The target is a response regulatory domain-containing protein from Comamonadaceae, possibly a single domain of it: MSLRLMIVDDSRMSRLILQGLILQTHPQWTIVHASSGEEALQLVRENPVDLVSMDFNMAGMNGLEAALALREILPAVPIAILTANVQAAVQGRIEEAGMVFIAKPITASAAAQLAALAGA

The starting binder is a nanobody (VHH): QWQLVESGGGLVQAGGSLRLSCTASGFTGSIGNVGWYRQTAGNEREWVAFIYYNGNTFYADSVKGRFTISRDNAKNTVYLQMNSLKPEDTAVYYCAASIRGRPSYYHWGQGTPVTVSS

Backbone model:
């Protein structure tokens, strides 16, 4: 069935690139766009989503802070944090928060890793 | 309407073990992603462990190496094996589980109390 993926990133271009890659293999998915963590939190209260892609580096609420707040509303929804920072300490903090680490750049491989979380 | 039932809680001495279960009943499909959470009086629920339907597991730093989450899909059941228990693990433990393929459709269990005495 159609799943709802929310892409949270303050870059519109990044959201469109990821959307395009996802829709190539999952054309029936619904893509919800959020430009900030605050917007993401507001959107899911009215319309829950099935999967979240969260950019780590955003102005205001950073991606990990936003993901932790989302987890309280969506306790069974997979949340992946996308970052170019591949240091083990950053990856460890993400995973210790119960989030999935996905390395940038946004490629077909990254999109496939994200989509696999919904295959559950 | 389906529901989640936690079991396996109780009183145990520090250093001991308990196995918690979270079972879906009233439901003919498969449970999807499952998280274990715990709560002490006056505090927010704390995430403990998470298992995705695909088998990937994640643990809070405070329980890593001591707790193991696992699933038996034939029984629609998820387990939390808690070893080397500490008084700090004393809490009411809750599971939250979704329907497979619909992570936004979830229920909380009612909770199972765990007390770890020194």
């Amino acid at each position: 069935m159609s799943l709802r993926l929310m892409i949270v990133d303050d870059s519109r271009m990044s959201r469109l690139i990821l959307q395009g890659l996802i829709l190539q293999t999952h054309p029936q998915w619904t893509i919800v766009h959020a430009s900030s963590g605050e917007e993401a939190l507001q959107l899911v209260r009215e319309n829950p989503v099935d999967l979240v892609s969260m950019d780590f580096n955003m102005a205001g609420m950073n991606g990990l802070e936003a993901a932790l707040a989302l987890r309280e509303i969506l306790p069974a929804v997979p949340i992946a944090i996308l970052t170019a920072n591949v240091q083990a300490a950053v990856q460890g903090r993400i995973e210790e928060a119960g989030m999935v680490f996905i390395a940038k750049p946004i490629t077909a491989s990254a999109a496939a890793q994200l989509a696999a979380l919904a295959g559950a | 309407q389906w529901q989640l039932v936690e079991s396996g809680g109780g009183l145990v001495q520090a250093g001991g073990s308990l196995r918690l279960s979270c079972t879906a009943s009233g439901f003919t499909g498969s449970i999807g992603n499952v998280g274990w959470y715990r709560q002490t009086a006056g505090n927010e629920r704390e995430w403990v462990a998470f298992i995705y339907y695909n088998g990937n597991t994640f643990y809070a730093d405070s329980v890593k190496g001591r707790f193991t989450i696992s699933r038996d899909n034939a029984k629609n059941t998820v387990y939390l094996q808690m070893n080397s228990l500490k008084p700090e693990d004393t809490a009411v433990y809750y599971c939250a589980a979704s329907i497979r393929g619909r992570p936004s459709y979830y229920h909380w269990g009612q909770g199972t109390p765990v007390t770890v005495s020194s």

The site spans the target's loops at P48 to D50 and P75 to P78, the helix end at R71 to I73, the stretch from E95 to V100, and L117. It mixes acidic side chains, exposed backbone and nonpolar patches.

Below, residues are the nanobody's unless marked as the target's, and numbering is sequential rather than by an antibody scheme. All structures and binding effects here are computed, not measured.

## Position 58, tyrosine

Problem: F58 in CDR2 rests against target E95, G98 and V100. What does F to Y at position 58 do?

Solution: The calculation strongly disfavors it and finds no reliable binding arrangement. The added hydroxyl may be hard to accommodate, but there are no contacts to confirm this.

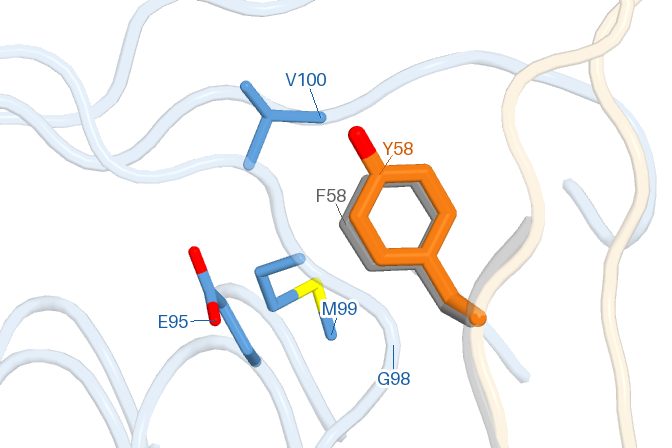
F to Y at position 58, overlaid on the earlier pose, with the old side chain gray, the new one orange and target E95, G98, M99 and V100 blue. In every panel, a dashed line is a polar contact in that particular model; the text goes by what most predictions agree on, which may be fewer bonds.

## Position 98, proline

Problem: S98 in CDR3 only grazes target A76. How does S to P at position 98 fare?

Solution: Predicted binding is much weaker, and the mutant cannot be placed with confidence. Proline restricts the backbone and may distort the loop.

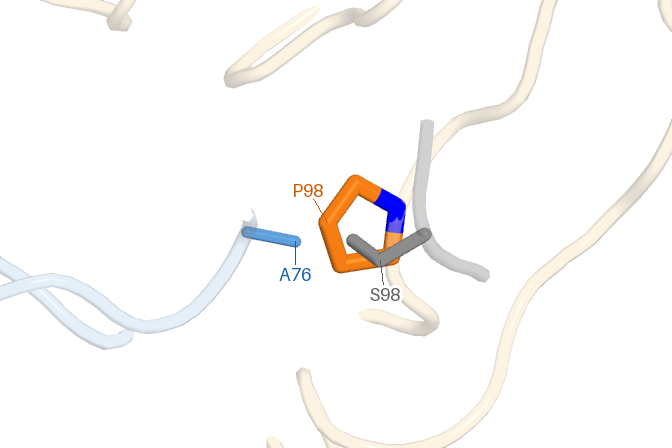
S to P at position 98, beside target A76.

## Position 103, glycine

Problem: P103 in CDR3 lies against target D50, V77 and P78. What follows from P to G at position 103?

Solution: The mutation is predicted to be very damaging, and no dependable complex emerges. Glycine probably gives up both the ring's packing and its rigidity.

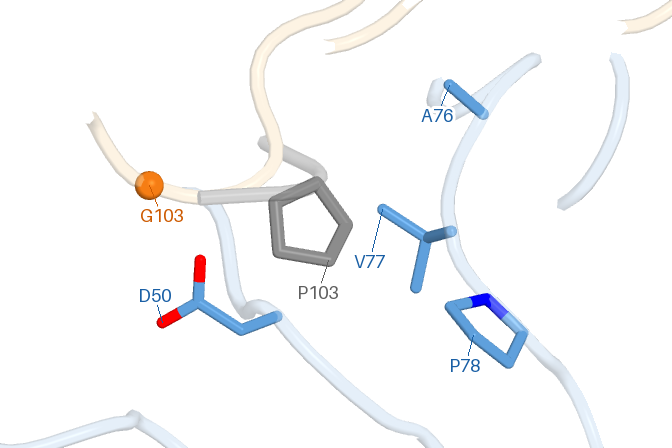
P to G at position 103, overlaid on the earlier pose near target D50, V77 and P78.

## Position 56, arginine

Problem: N56 in CDR2 has no lasting contact with the target. Does N to R at position 56 matter?

Solution: The modelled interaction gets stronger, and this mutant becomes the best design so far. R56 forms a salt bridge with target E95, suggesting that a long, positive side chain reaches an acid that asparagine cannot.

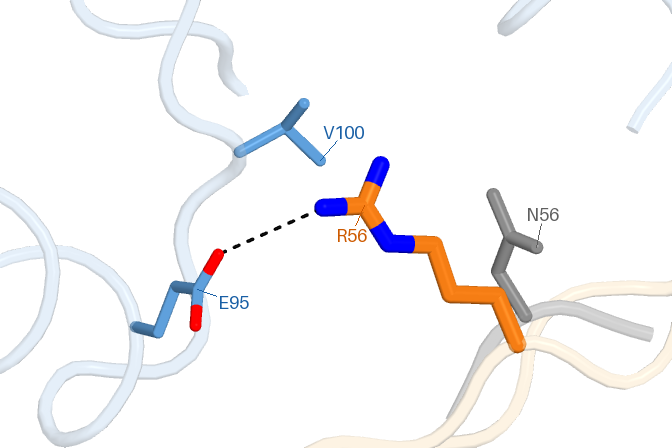
N to R at position 56, with target E95 and V100.

## Position 33, valine

Problem: N33 in CDR1 hydrogen-bonds to the backbone of target A76. What happens with N to V at position 33?

Solution: Predicted binding is far weaker, so N33 stays. Valine packs against target A76 and P78, and Y106 also gains contact with target A76. The packing apparently cannot make up for leaving a backbone group without its polar partner.

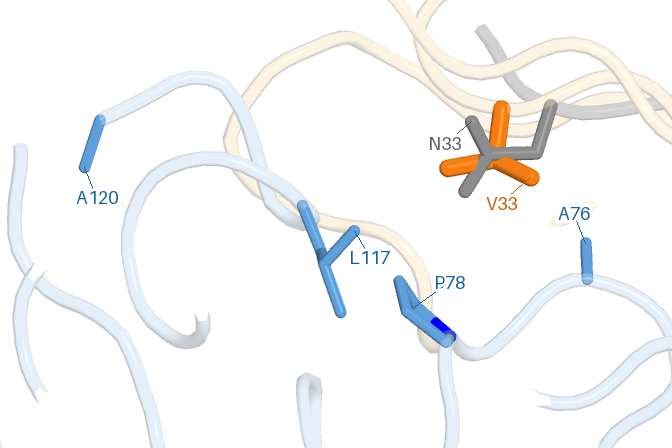
N to V at position 33, with target A76, P78 and L117.

## Position 102, glycine

Problem: R102 in CDR3 lightly brushes target L3 and D50. What comes of R to G at position 102?

Solution: It is heavily disfavored by the calculation, with no trustworthy placement on the target. Arginine may support the loop's shape or offer helpful charge near target D50.

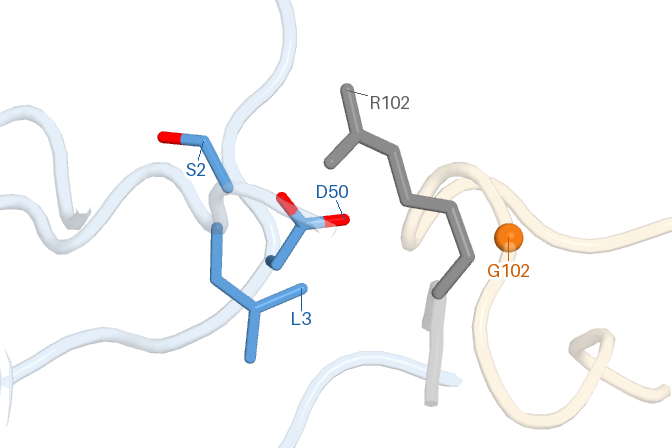
R to G at position 102, overlaid on the earlier pose near target S2, L3 and D50.

## Position 102, threonine

Problem: Threonine is less flexible than glycine. How does R to T at position 102 do, at the same fringe of target L3 and D50?

Solution: The modelled interaction again gets much weaker, and the placement is uncertain. Flexibility alone seems an insufficient explanation, since both mutants lose arginine's length and charge.

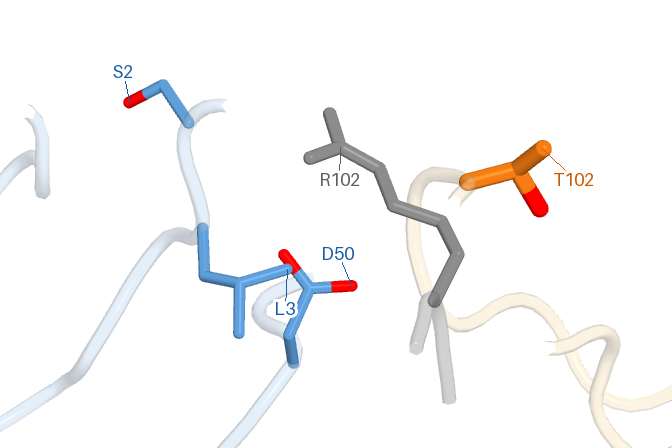
R to T at position 102, overlaid on the earlier pose near target S2, L3 and D50.

## Position 106, serine

Problem: Y106 in CDR3 hydrogen-bonds to the backbone of target I73 and leans on target P75. What does Y to S at position 106 change?

Solution: Predicted binding is weaker. Serine still touches target P75, but the hydrogen bond goes. P103 also loses target V77 and P78, and S104 loses a hydrogen bond to target D50, so a ring here may help seat the loop.

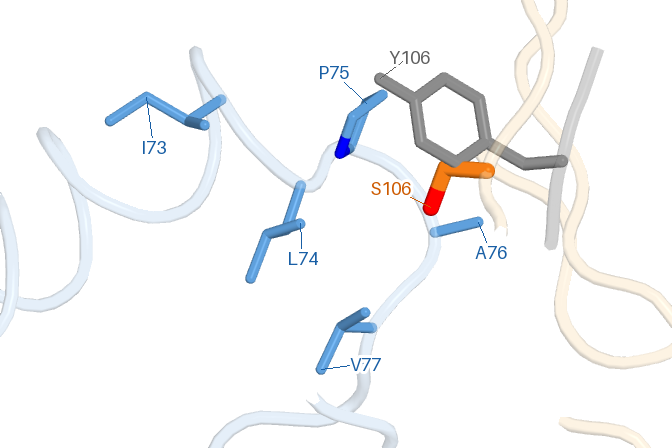
Y to S at position 106, with target I73 through V77.

## Position 103, leucine

Problem: What if P to L at position 103 puts a larger side chain where proline meets target D50, V77 and P78?

Solution: The calculation strongly disfavors it. Leucine touches target D50, P78 and A118 and makes a backbone hydrogen bond with that aspartate, while Y53 gains target A118 and G119. However, the contact with target V77 goes, and S104 stops packing against target D50. As with glycine, the loss of proline's shape probably matters most.

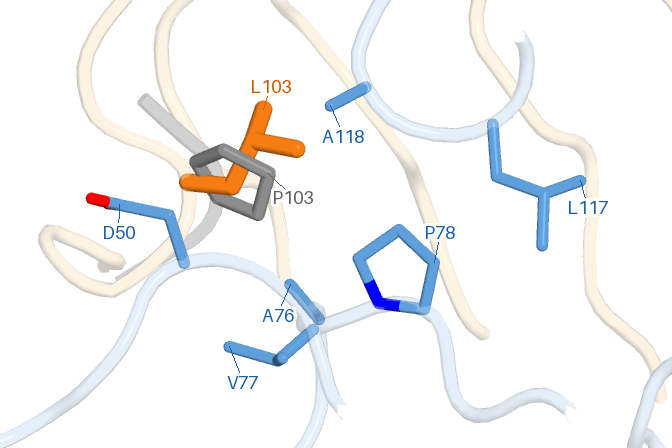
P to L at position 103, with target D50, V77, P78 and A118.

## Position 106, histidine

Problem: Y106 still engages target P75 and the backbone of target I73. How does Y to H at position 106 compare?

Solution: It is predicted to be advantageous and joins R56 in the best design so far. Histidine packs against target P75 without the bond to target I73. Set beside serine, this suggests that the ring matters more than the bond, though the contacts do not explain the gain over tyrosine.

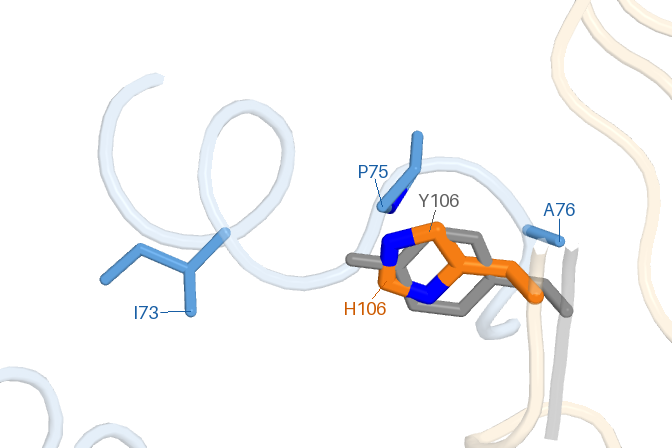
Y to H at position 106, with target I73, P75 and A76.

## Position 58, tyrosine revisited

Problem: With R56 and H106 present, F58 contacts target E95 and G98. What does F to Y at position 58 do now?

Solution: The modelled interaction gets weaker. Tyrosine touches the same residues, so the contacts give no reason. Its hydroxyl may shed water without gaining a partner.

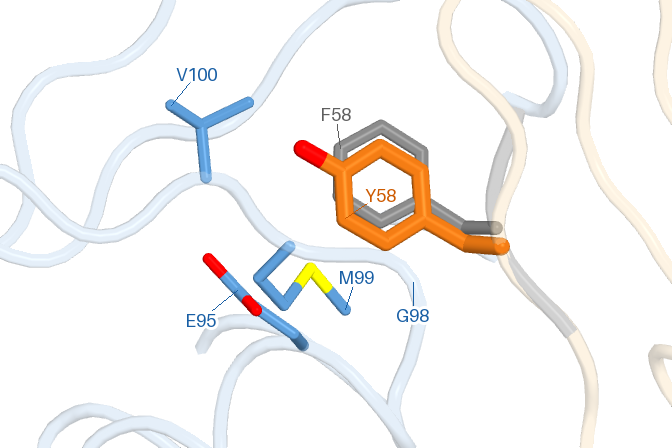
F to Y at position 58, with target E95, G98, M99 and V100.

## Position 58, histidine

Problem: F to H at position 58 changes the ring lying on target E95 and G98 to a smaller, polar one. What results?

Solution: This mutant is disfavored by the calculation. Histidine hydrogen-bonds to target E95 but loses the packing, and the salt bridge from framework K64 to target E96 disappears. The patch seems to prefer a nonpolar ring.

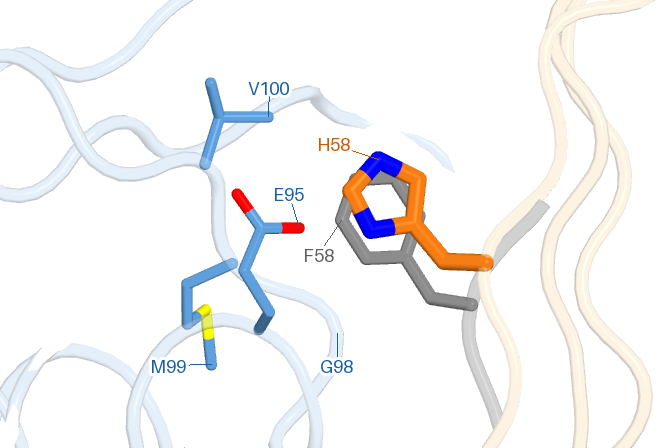
F to H at position 58, with target E95, G98, M99 and V100.

## Position 52, methionine

Problem: Y52 in CDR2 sits against target P78 and V100. What is the effect of Y to M at position 52?

Solution: Predicted binding is stronger, and M52 is carried forward with R56 and H106. Methionine contacts target L117 instead. Its flexible, nonpolar chain may fit this hydrophobic spot more easily than a rigid ring.

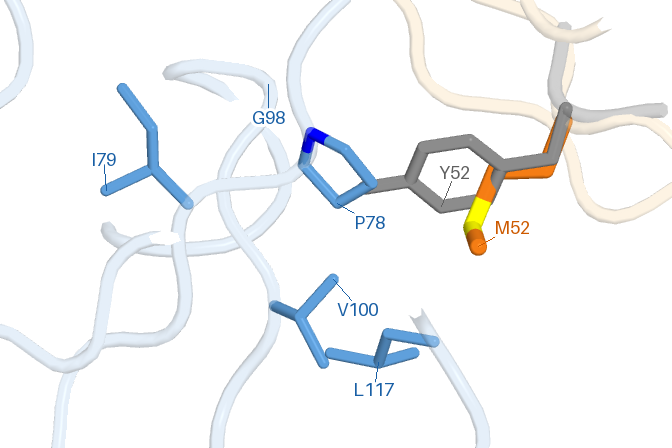
Y to M at position 52, with target P78, V100 and L117.

## Position 104, valine

Problem: S104 in CDR3 nestles against target P48, V49 and D50, hydrogen-bonding to that aspartate through backbone and side chain. How does S to V at position 104 fare?

Solution: It is predicted to be severely damaging. Valine only skims target P48 and D50, while W47 loses target R71 and K64 loses its salt bridge. A branched side chain without a hydroxyl probably cannot hold this polar site.

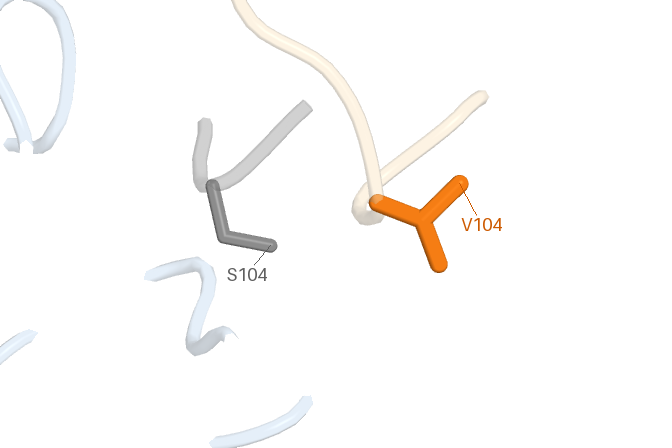
S to V at position 104, with the old binder overlaid on the new pose and no target residue near enough to draw.

## Position 56, glycine

Problem: R56 pairs with target E95. What happens on changing R to G at position 56?

Solution: The modelled interaction gets weaker, so arginine stays. Glycine makes no stable contact, although M52 picks up target P78. This supports the salt bridge as the source of arginine's predicted benefit.

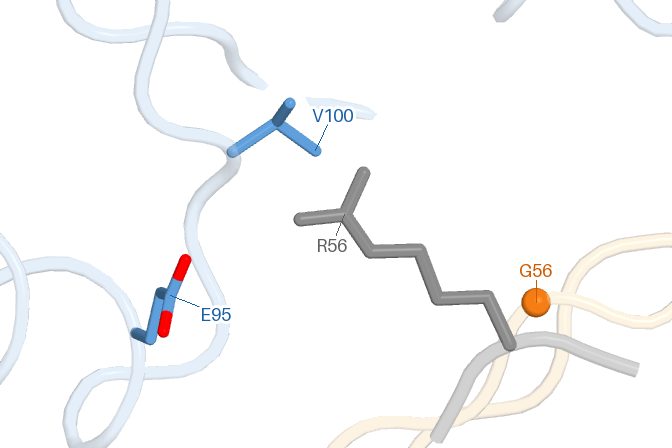
R to G at position 56, with target E95 and V100.

## Position 104, aspartate

Problem: S104 touches target P48 and V49 and bonds to target D50. What does S to D at position 104, which keeps the side chain polar, do?

Solution: Predicted binding is much weaker. Aspartate holds no consistent contact, and P103 loses target P78. Repulsion from target D50 likely compounds the loss of serine's hydroxyl.

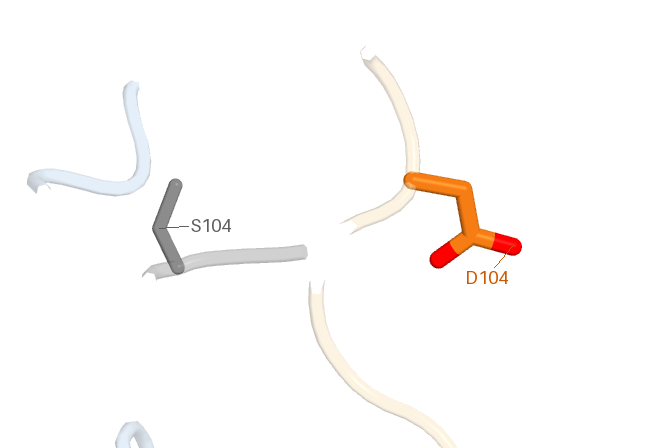
S to D at position 104, with the old binder overlaid on the new pose and no target residue near enough to draw.

## What the predictions favor

The best design overall carries M52, R56 and H106, with a confidently modelled interface and much stronger predicted binding than the start: QWQLVESGGGLVQAGGSLRLSCTASGFTGSIGNVGWYRQTAGNEREWVAFIMYNGRTFYADSVKGRFTISRDNAKNTVYLQMNSLKPEDTAVYYCAASIRGRPSYHHWGQGTPVTVSS

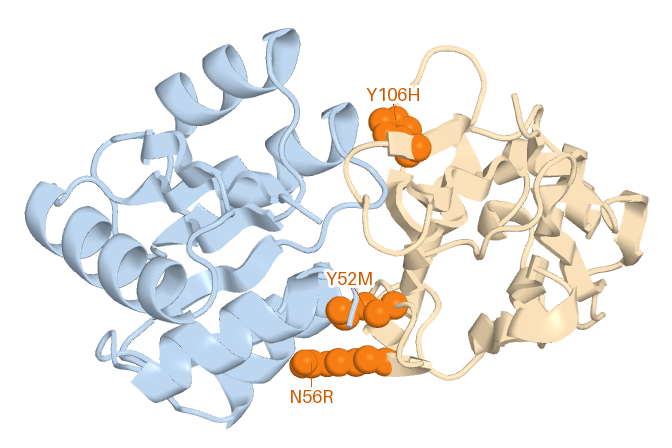
The final complex, with the target pale blue, the binder pale orange and the mutated side chains at positions 52, 56 and 106 as orange spheres.

In CDR2, the predictions favor a flexible, nonpolar side chain at 52 for target L117, a long, positive one at 56 for target E95, and a nonpolar ring at 58 over target G98. In CDR1, they favor asparagine at 33, bonding to the backbone of target A76.

In CDR3, they favor proline at 103, a small hydrogen-bond donor at 104 for target D50, and a ring at 106 against target P75, with histidine the best of those tried. Framework Y37 and W108 also cover target P75, and W47 meets target E96 to G98, though no mutant tests these positions.

The calculations argue against trading hydrogen bonds for nonpolar bulk at 33 or 104, placing an acid beside target D50, or making the ring at 58 polar. They also discourage proline at 98 and shortening R102, since even residues that hardly meet the target may support the loop that does.